Designing a minibinder for a Sulfolobaceae RsmB/NOP-type protein

The target is a protein from Sulfolobaceae annotated as containing a SAM-dependent methyltransferase domain of the RsmB/NOP type, and the sequence used here may be a single domain of it. Its site is a mostly helical surface with some adjoining loop residues.

Target sequence: MYNHKFLRLPCSAKLVYKILEIKQSATFQEIKSETGLPDRTIREAIKKLKEEGLIKTGICLDDTRSRVYIISECLKIE

Starting binder, a helical design of 68 residues: SRREIVRIIGEGFGSGSERLERRALYRLIRMLRNASEEDRRFLLYQAIIQAEVLMDEEALRLIEKFRQ

The site includes target C11, K14, L15, K18 and I22 along one helix, and target K32 to T35 at the end of another, leading into a loop. At the start, the binder's first helix lies against target S33 to T35 and reaches C11 and L15. Its second helix meets target C11, and its third spans target C11, K14, K18, I22 and E34. All structures and outcomes here are computed predictions, and no binding has been measured.

Each mutant is compared with the working design, the best one up to that point. Mutations are always in the binder.

1. The model suggests that L32I leaves affinity for the target about where it was. Neither leucine nor its isomer isoleucine keeps a contact with the target from this position in the second helix. The starting sequence remains the working design.

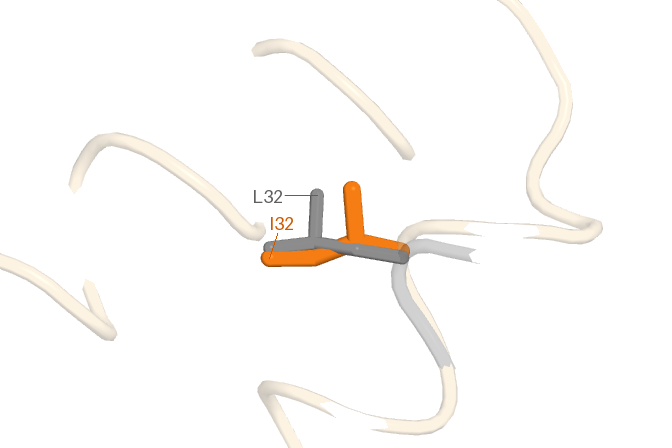
L32I, with the old side chain in gray and the new in orange; target residues, blue in close-ups, are too distant to appear here. In every panel, a dashed line is a polar contact in that particular model; the text follows the consensus of the predictions, so the two can differ.

2. Grafting Q46T onto the working design improves its predicted grip on the target. The glutamine, in the third helix, hydrogen-bonds to the backbone of target E34, whereas threonine makes no lasting contact. The contacts do not explain the gain, though a shorter side chain may let the neighboring surfaces settle together more easily. Q46T is carried forward.

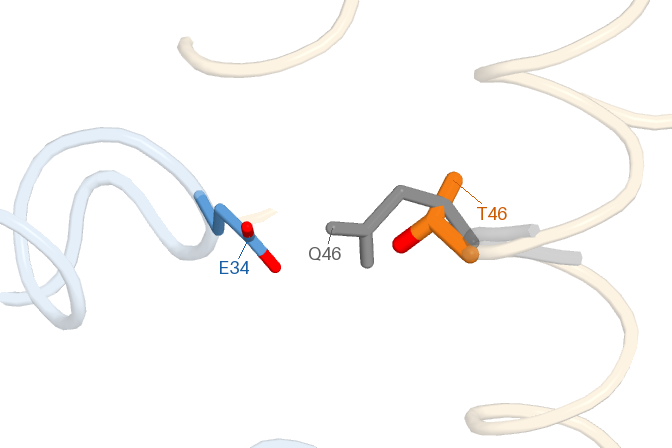
Q46T, shown with target E34.

3. For V6A, the computed consequence is a large loss in complex formation. The valine, in the first helix, rests against target S33, and with alanine the binder can no longer be placed reliably. Valine's extra methyl groups probably help seat it against the end of the target helix. Binder V6 stays.

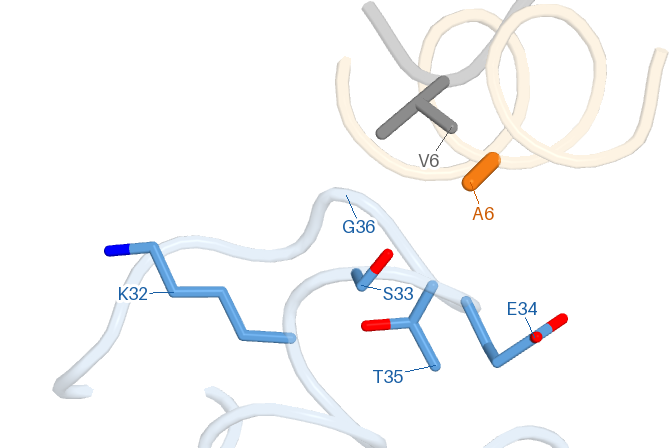
V6A beside target K32, S33, E34, T35 and G36.

4. The model suggests that G14A leaves affinity far lower than before. This first-helix glycine just grazes target L37 and P38, and the mutant has no dependable docking position. An added methyl group may be hard to accommodate beside that loop as this version of the binder sits. The mutation is dropped.

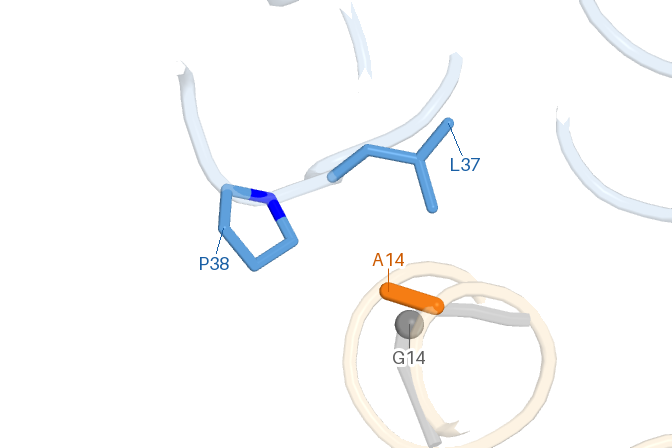
G14A laid onto the earlier design's pose, near target L37 and P38.

5. Adding E21I to the working design tightens its modelled hold on the target. Both side chains lie against target C11 from the second helix, so the partner is unchanged. Cysteine is fairly nonpolar, and a hydrocarbon probably suits it better than a carboxylate, which is costly to withdraw from water. E21I is kept.

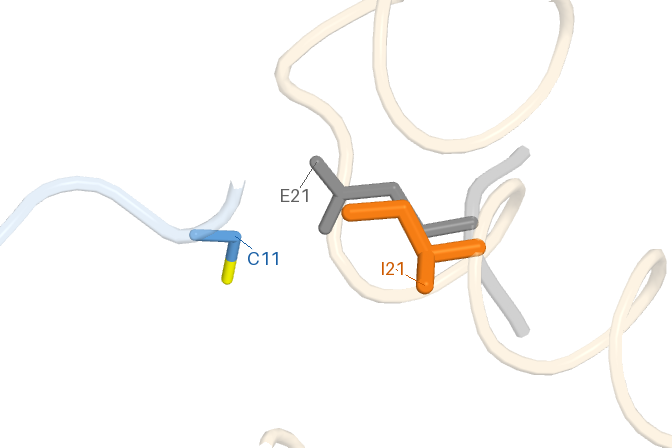
E21I next to target C11.

6. For G10W with M55W, the predicted consequence is a large loss of binding. Beforehand, binder G10 in the first helix forms a backbone-to-backbone hydrogen bond with target T35, and binder M55, in a loop, leans on target Y2. With both tryptophans, the model finds no convincing complex. A bulky ring at position 10 could block the close backbone approach that glycine allows, but neither mutation is tested alone. Both are discarded.

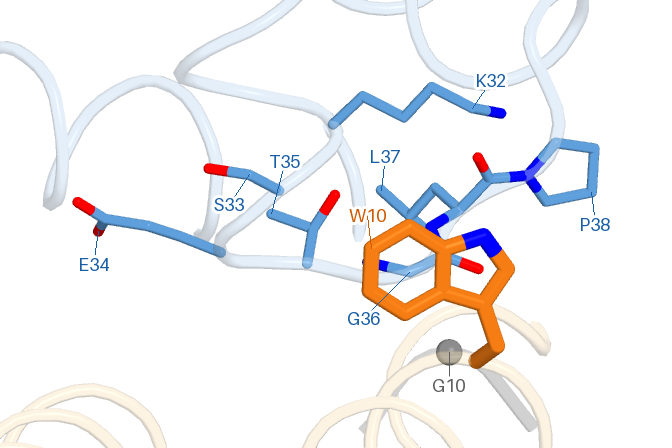
G10W laid onto the earlier design's pose, with target residues K32 through P38.

7. The model suggests that L32I with F66A leaves affinity higher than before. These positions, in the second and fourth helices, have no persistent contact with the target before or after, so the interface offers no explanation. A change in how the binder's own helices fit together is possible. L32I made little difference in the starting design, but F66A is never tried alone, so the credit goes to the pair. Both join the working design.

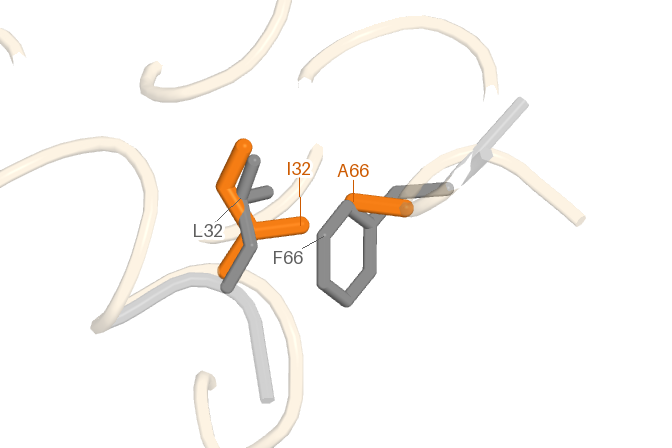
L32I and F66A, with no target residue near enough to draw.

8. Grafting T46M onto the working design greatly loosens its predicted grip. Where threonine stays clear of the target, methionine brushes target L15, I19 and E34, and binder V6 gains a contact with target E34. Added contacts need not mean a better fit. Since threonine also outperforms glutamine, a long side chain here plausibly gets in the way, whether polar or not. Binder T46 stays.

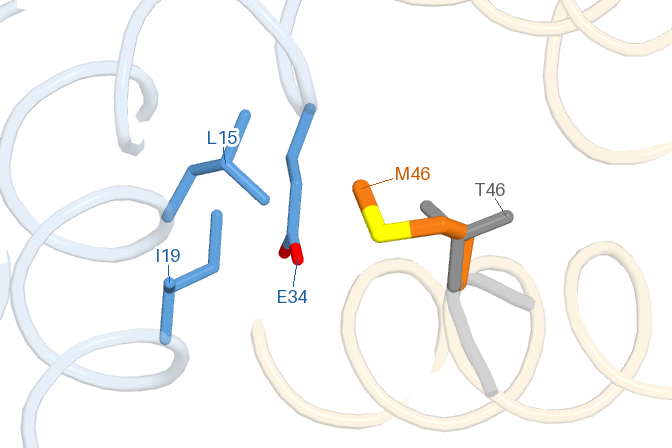
T46M among target L15, I19 and E34.

9. For V6A, now made in the updated working design, the computed effect on complex formation is a large loss. Valine lightly touches target K32, S33, T35 and G36, while alanine retains the others but no longer reaches K32. That small difference hardly accounts for the outcome, so valine may also support the binder's own packing. The mutation is rejected.

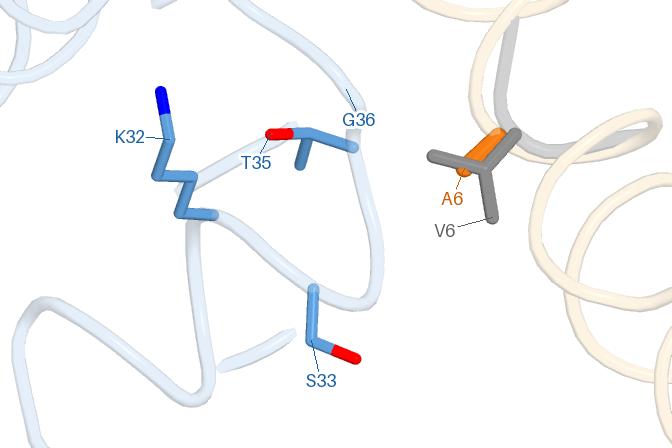
V6A with target K32, S33, T35 and G36.

10. The model suggests that G14A, retried in the current working design, leaves affinity roughly unchanged. Glycine skims target L37, and alanine settles against target P38. The contrast with mutant 4 implies that the cost of this methyl group depends on the rest of the binder, which has since acquired E21I, L32I and F66A. With no clear gain, binder G14 remains.

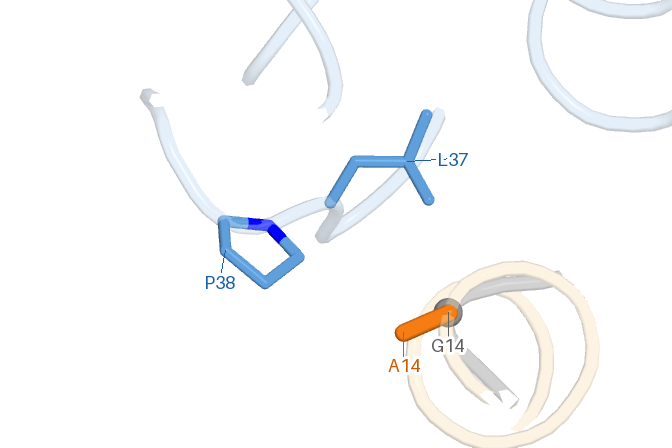
G14A alongside target L37 and P38.

11. Introducing I9N sharply weakens the working design's modelled hold on the target. The isoleucine, in the first helix, presses against target T35, and the asparagine mutant yields no trustworthy bound arrangement. A short polar amide is probably a poor substitute for a branched hydrocarbon that can cover threonine's methyl group. Binder I9 is retained.

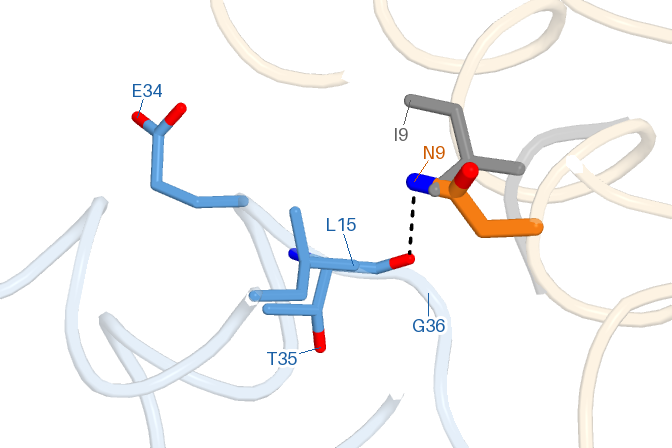
I9N with target L15, E34, T35 and G36.

12. For N34T, the prediction is no appreciable difference in complex formation. This binder loop position makes no sustained contact with the target as asparagine or as threonine, which is consistent with tolerating a swap between small polar residues. The working design is unchanged.

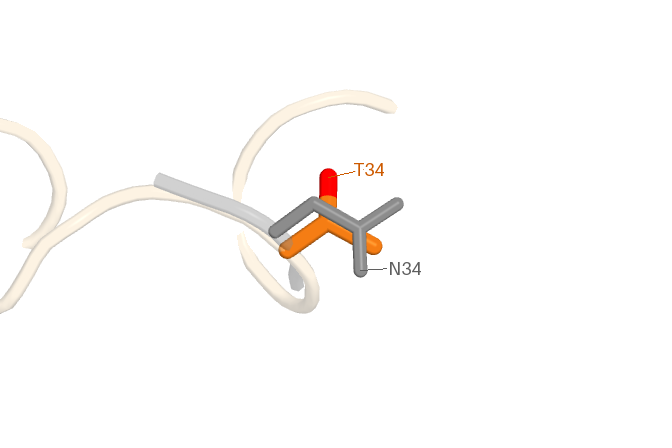
N34T, with no target residue within drawing range.

13. The model suggests that V6A with N34T leaves affinity far lower than before. Alanine again loses valine's light touch on target K32, and the binder's loop residue still does not engage the target. Mutants 9 and 12 test each change separately in this same design, and they point to V6A as the cause. Neither is kept.

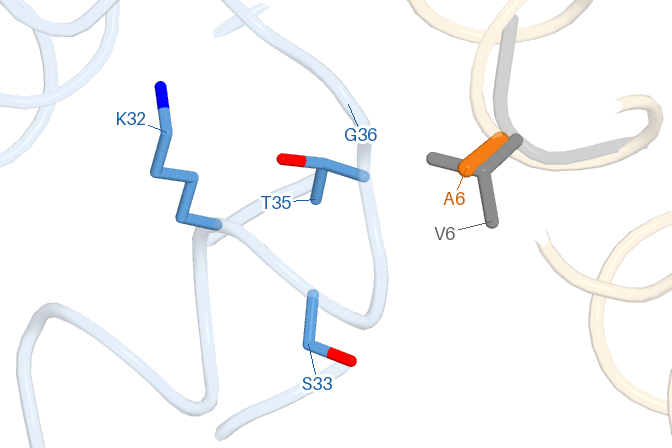
V6A in the double mutant, near target K32, S33, T35 and G36.

14. Grafting I49Q onto the working design severely loosens its expected grip. From the third helix, isoleucine nestles against target K18 and I22, but with glutamine the binder's placement becomes uncertain. The hydrocarbon stem of that lysine and the target's isoleucine offer a nonpolar patch, which an amide probably matches poorly. Binder I49 stays.

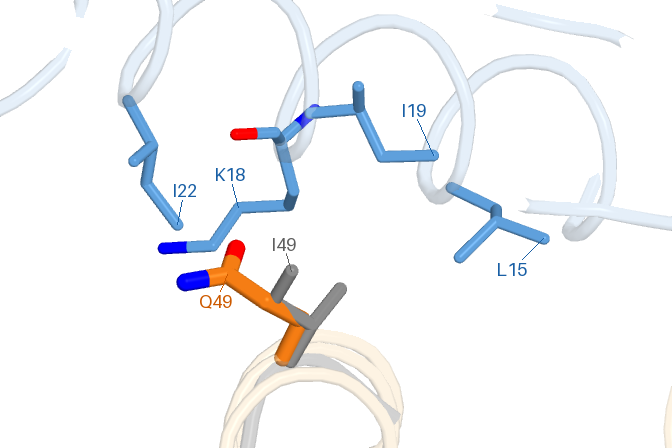
I49Q laid onto the earlier design's pose, with target L15, K18, I19 and I22.

15. For E11R, computed complex formation is about the same. The mutation reverses a charge on the first helix, but neither side chain holds a contact with the target, which may be why it matters so little. It is not carried forward.

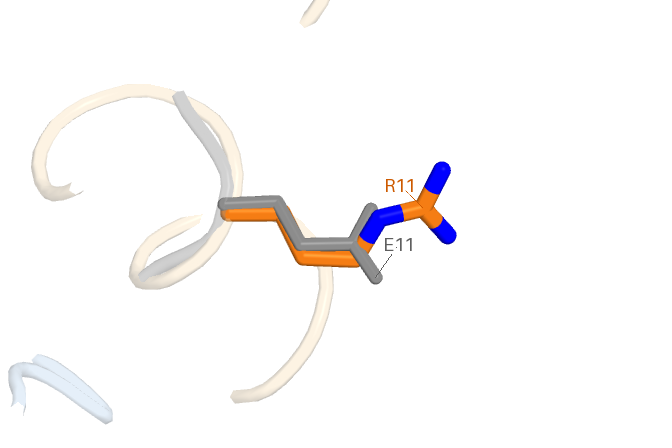
E11R, with no target residue close enough to show.

16. The model suggests that I9Q with I49M leaves affinity lower than before. Binder Q9 trades isoleucine's packing against target T35 for contact with target L15 and hydrogen bonds to the backbone of target E34 and T35. Binder M49 keeps target K18 but exchanges I22 for L15 and I19. Elsewhere, binder F42 and Y45 lose their contacts with target E34, including the tyrosine's hydrogen bond. The new interactions seem not to repay those lost, although the two mutations cannot be judged separately. Both are dropped.

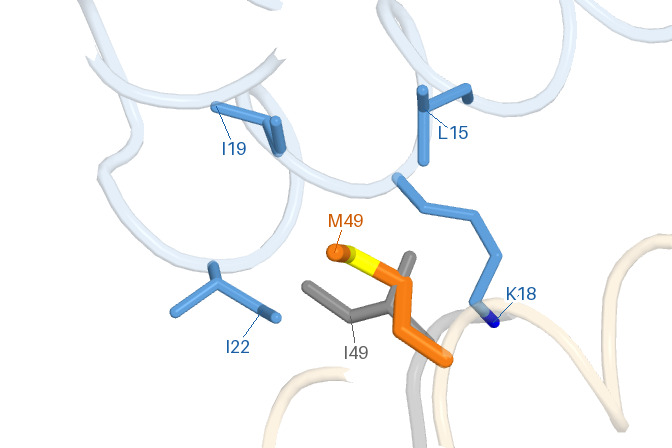
I49M among target L15, K18, I19 and I22.

17. Adding I9A and I49L together greatly weakens the working design's predicted hold. Alanine only grazes target T35, while leucine preserves the contacts with target K18 and I22. Binder V53 picks up target L15, and binder F42 loses target E34. Thinner packing at position 9 is a plausible cause, but leucine's different branching may also contribute. Neither is adopted.

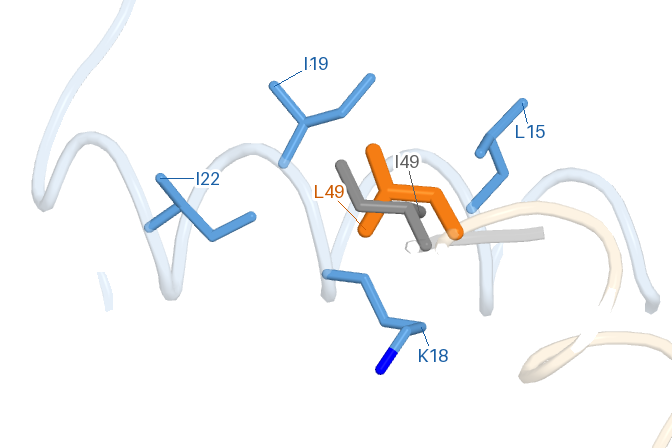
I49L with target L15, K18, I19 and I22.

The best design overall is mutant 7, which carries E21I, L32I, Q46T and F66A. It is predicted to bind far better than the starting design, and its interface is modelled with confidence.

Final sequence: SRREIVRIIGEGFGSGSERLIRRALYRLIRMIRNASEEDRRFLLYTAIIQAEVLMDEEALRLIEKARQ

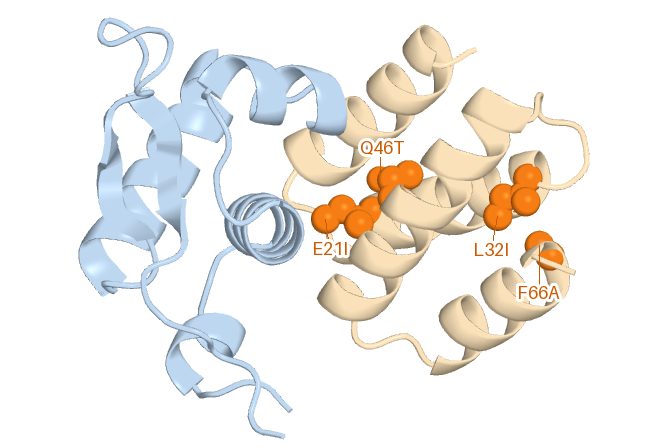
The whole final complex, with the target in pale blue, the binder in pale orange and the side chains changed by E21I, L32I, Q46T and F66A as orange spheres.

Against this target, the predictions favor a largely nonpolar binder face with a few polar anchors. On the first helix, binder I9 covers target T35, binder G10 bonds to its backbone, and binder F13 lies against target C11 and L15. At binder position 21, isoleucine is preferred to glutamate beside target C11. On the third helix, binder I49 fills the patch at target K18 and I22. Around it, binder F42 and Y45 meet target E34, with the tyrosine adding a hydrogen bond and reaching target I22. Binder E52 forms a salt bridge with target K18, and binder V53 sits against target C11 and K14. The roles of binder F13, F42, Y45, E52 and V53 rest on modelled contacts alone, since none is mutated.

The predictions also favor valine over alanine at binder position 6, a short threonine at 46, and the pairing of binder I32 and A66 away from the interface. They argue against polar replacements for the isoleucines at 9 and 49, long side chains at 46, G10W combined with M55W, and I9A combined with I49L. Glycine is the safer choice at binder position 14, where tolerance of alanine varies with the rest of the design.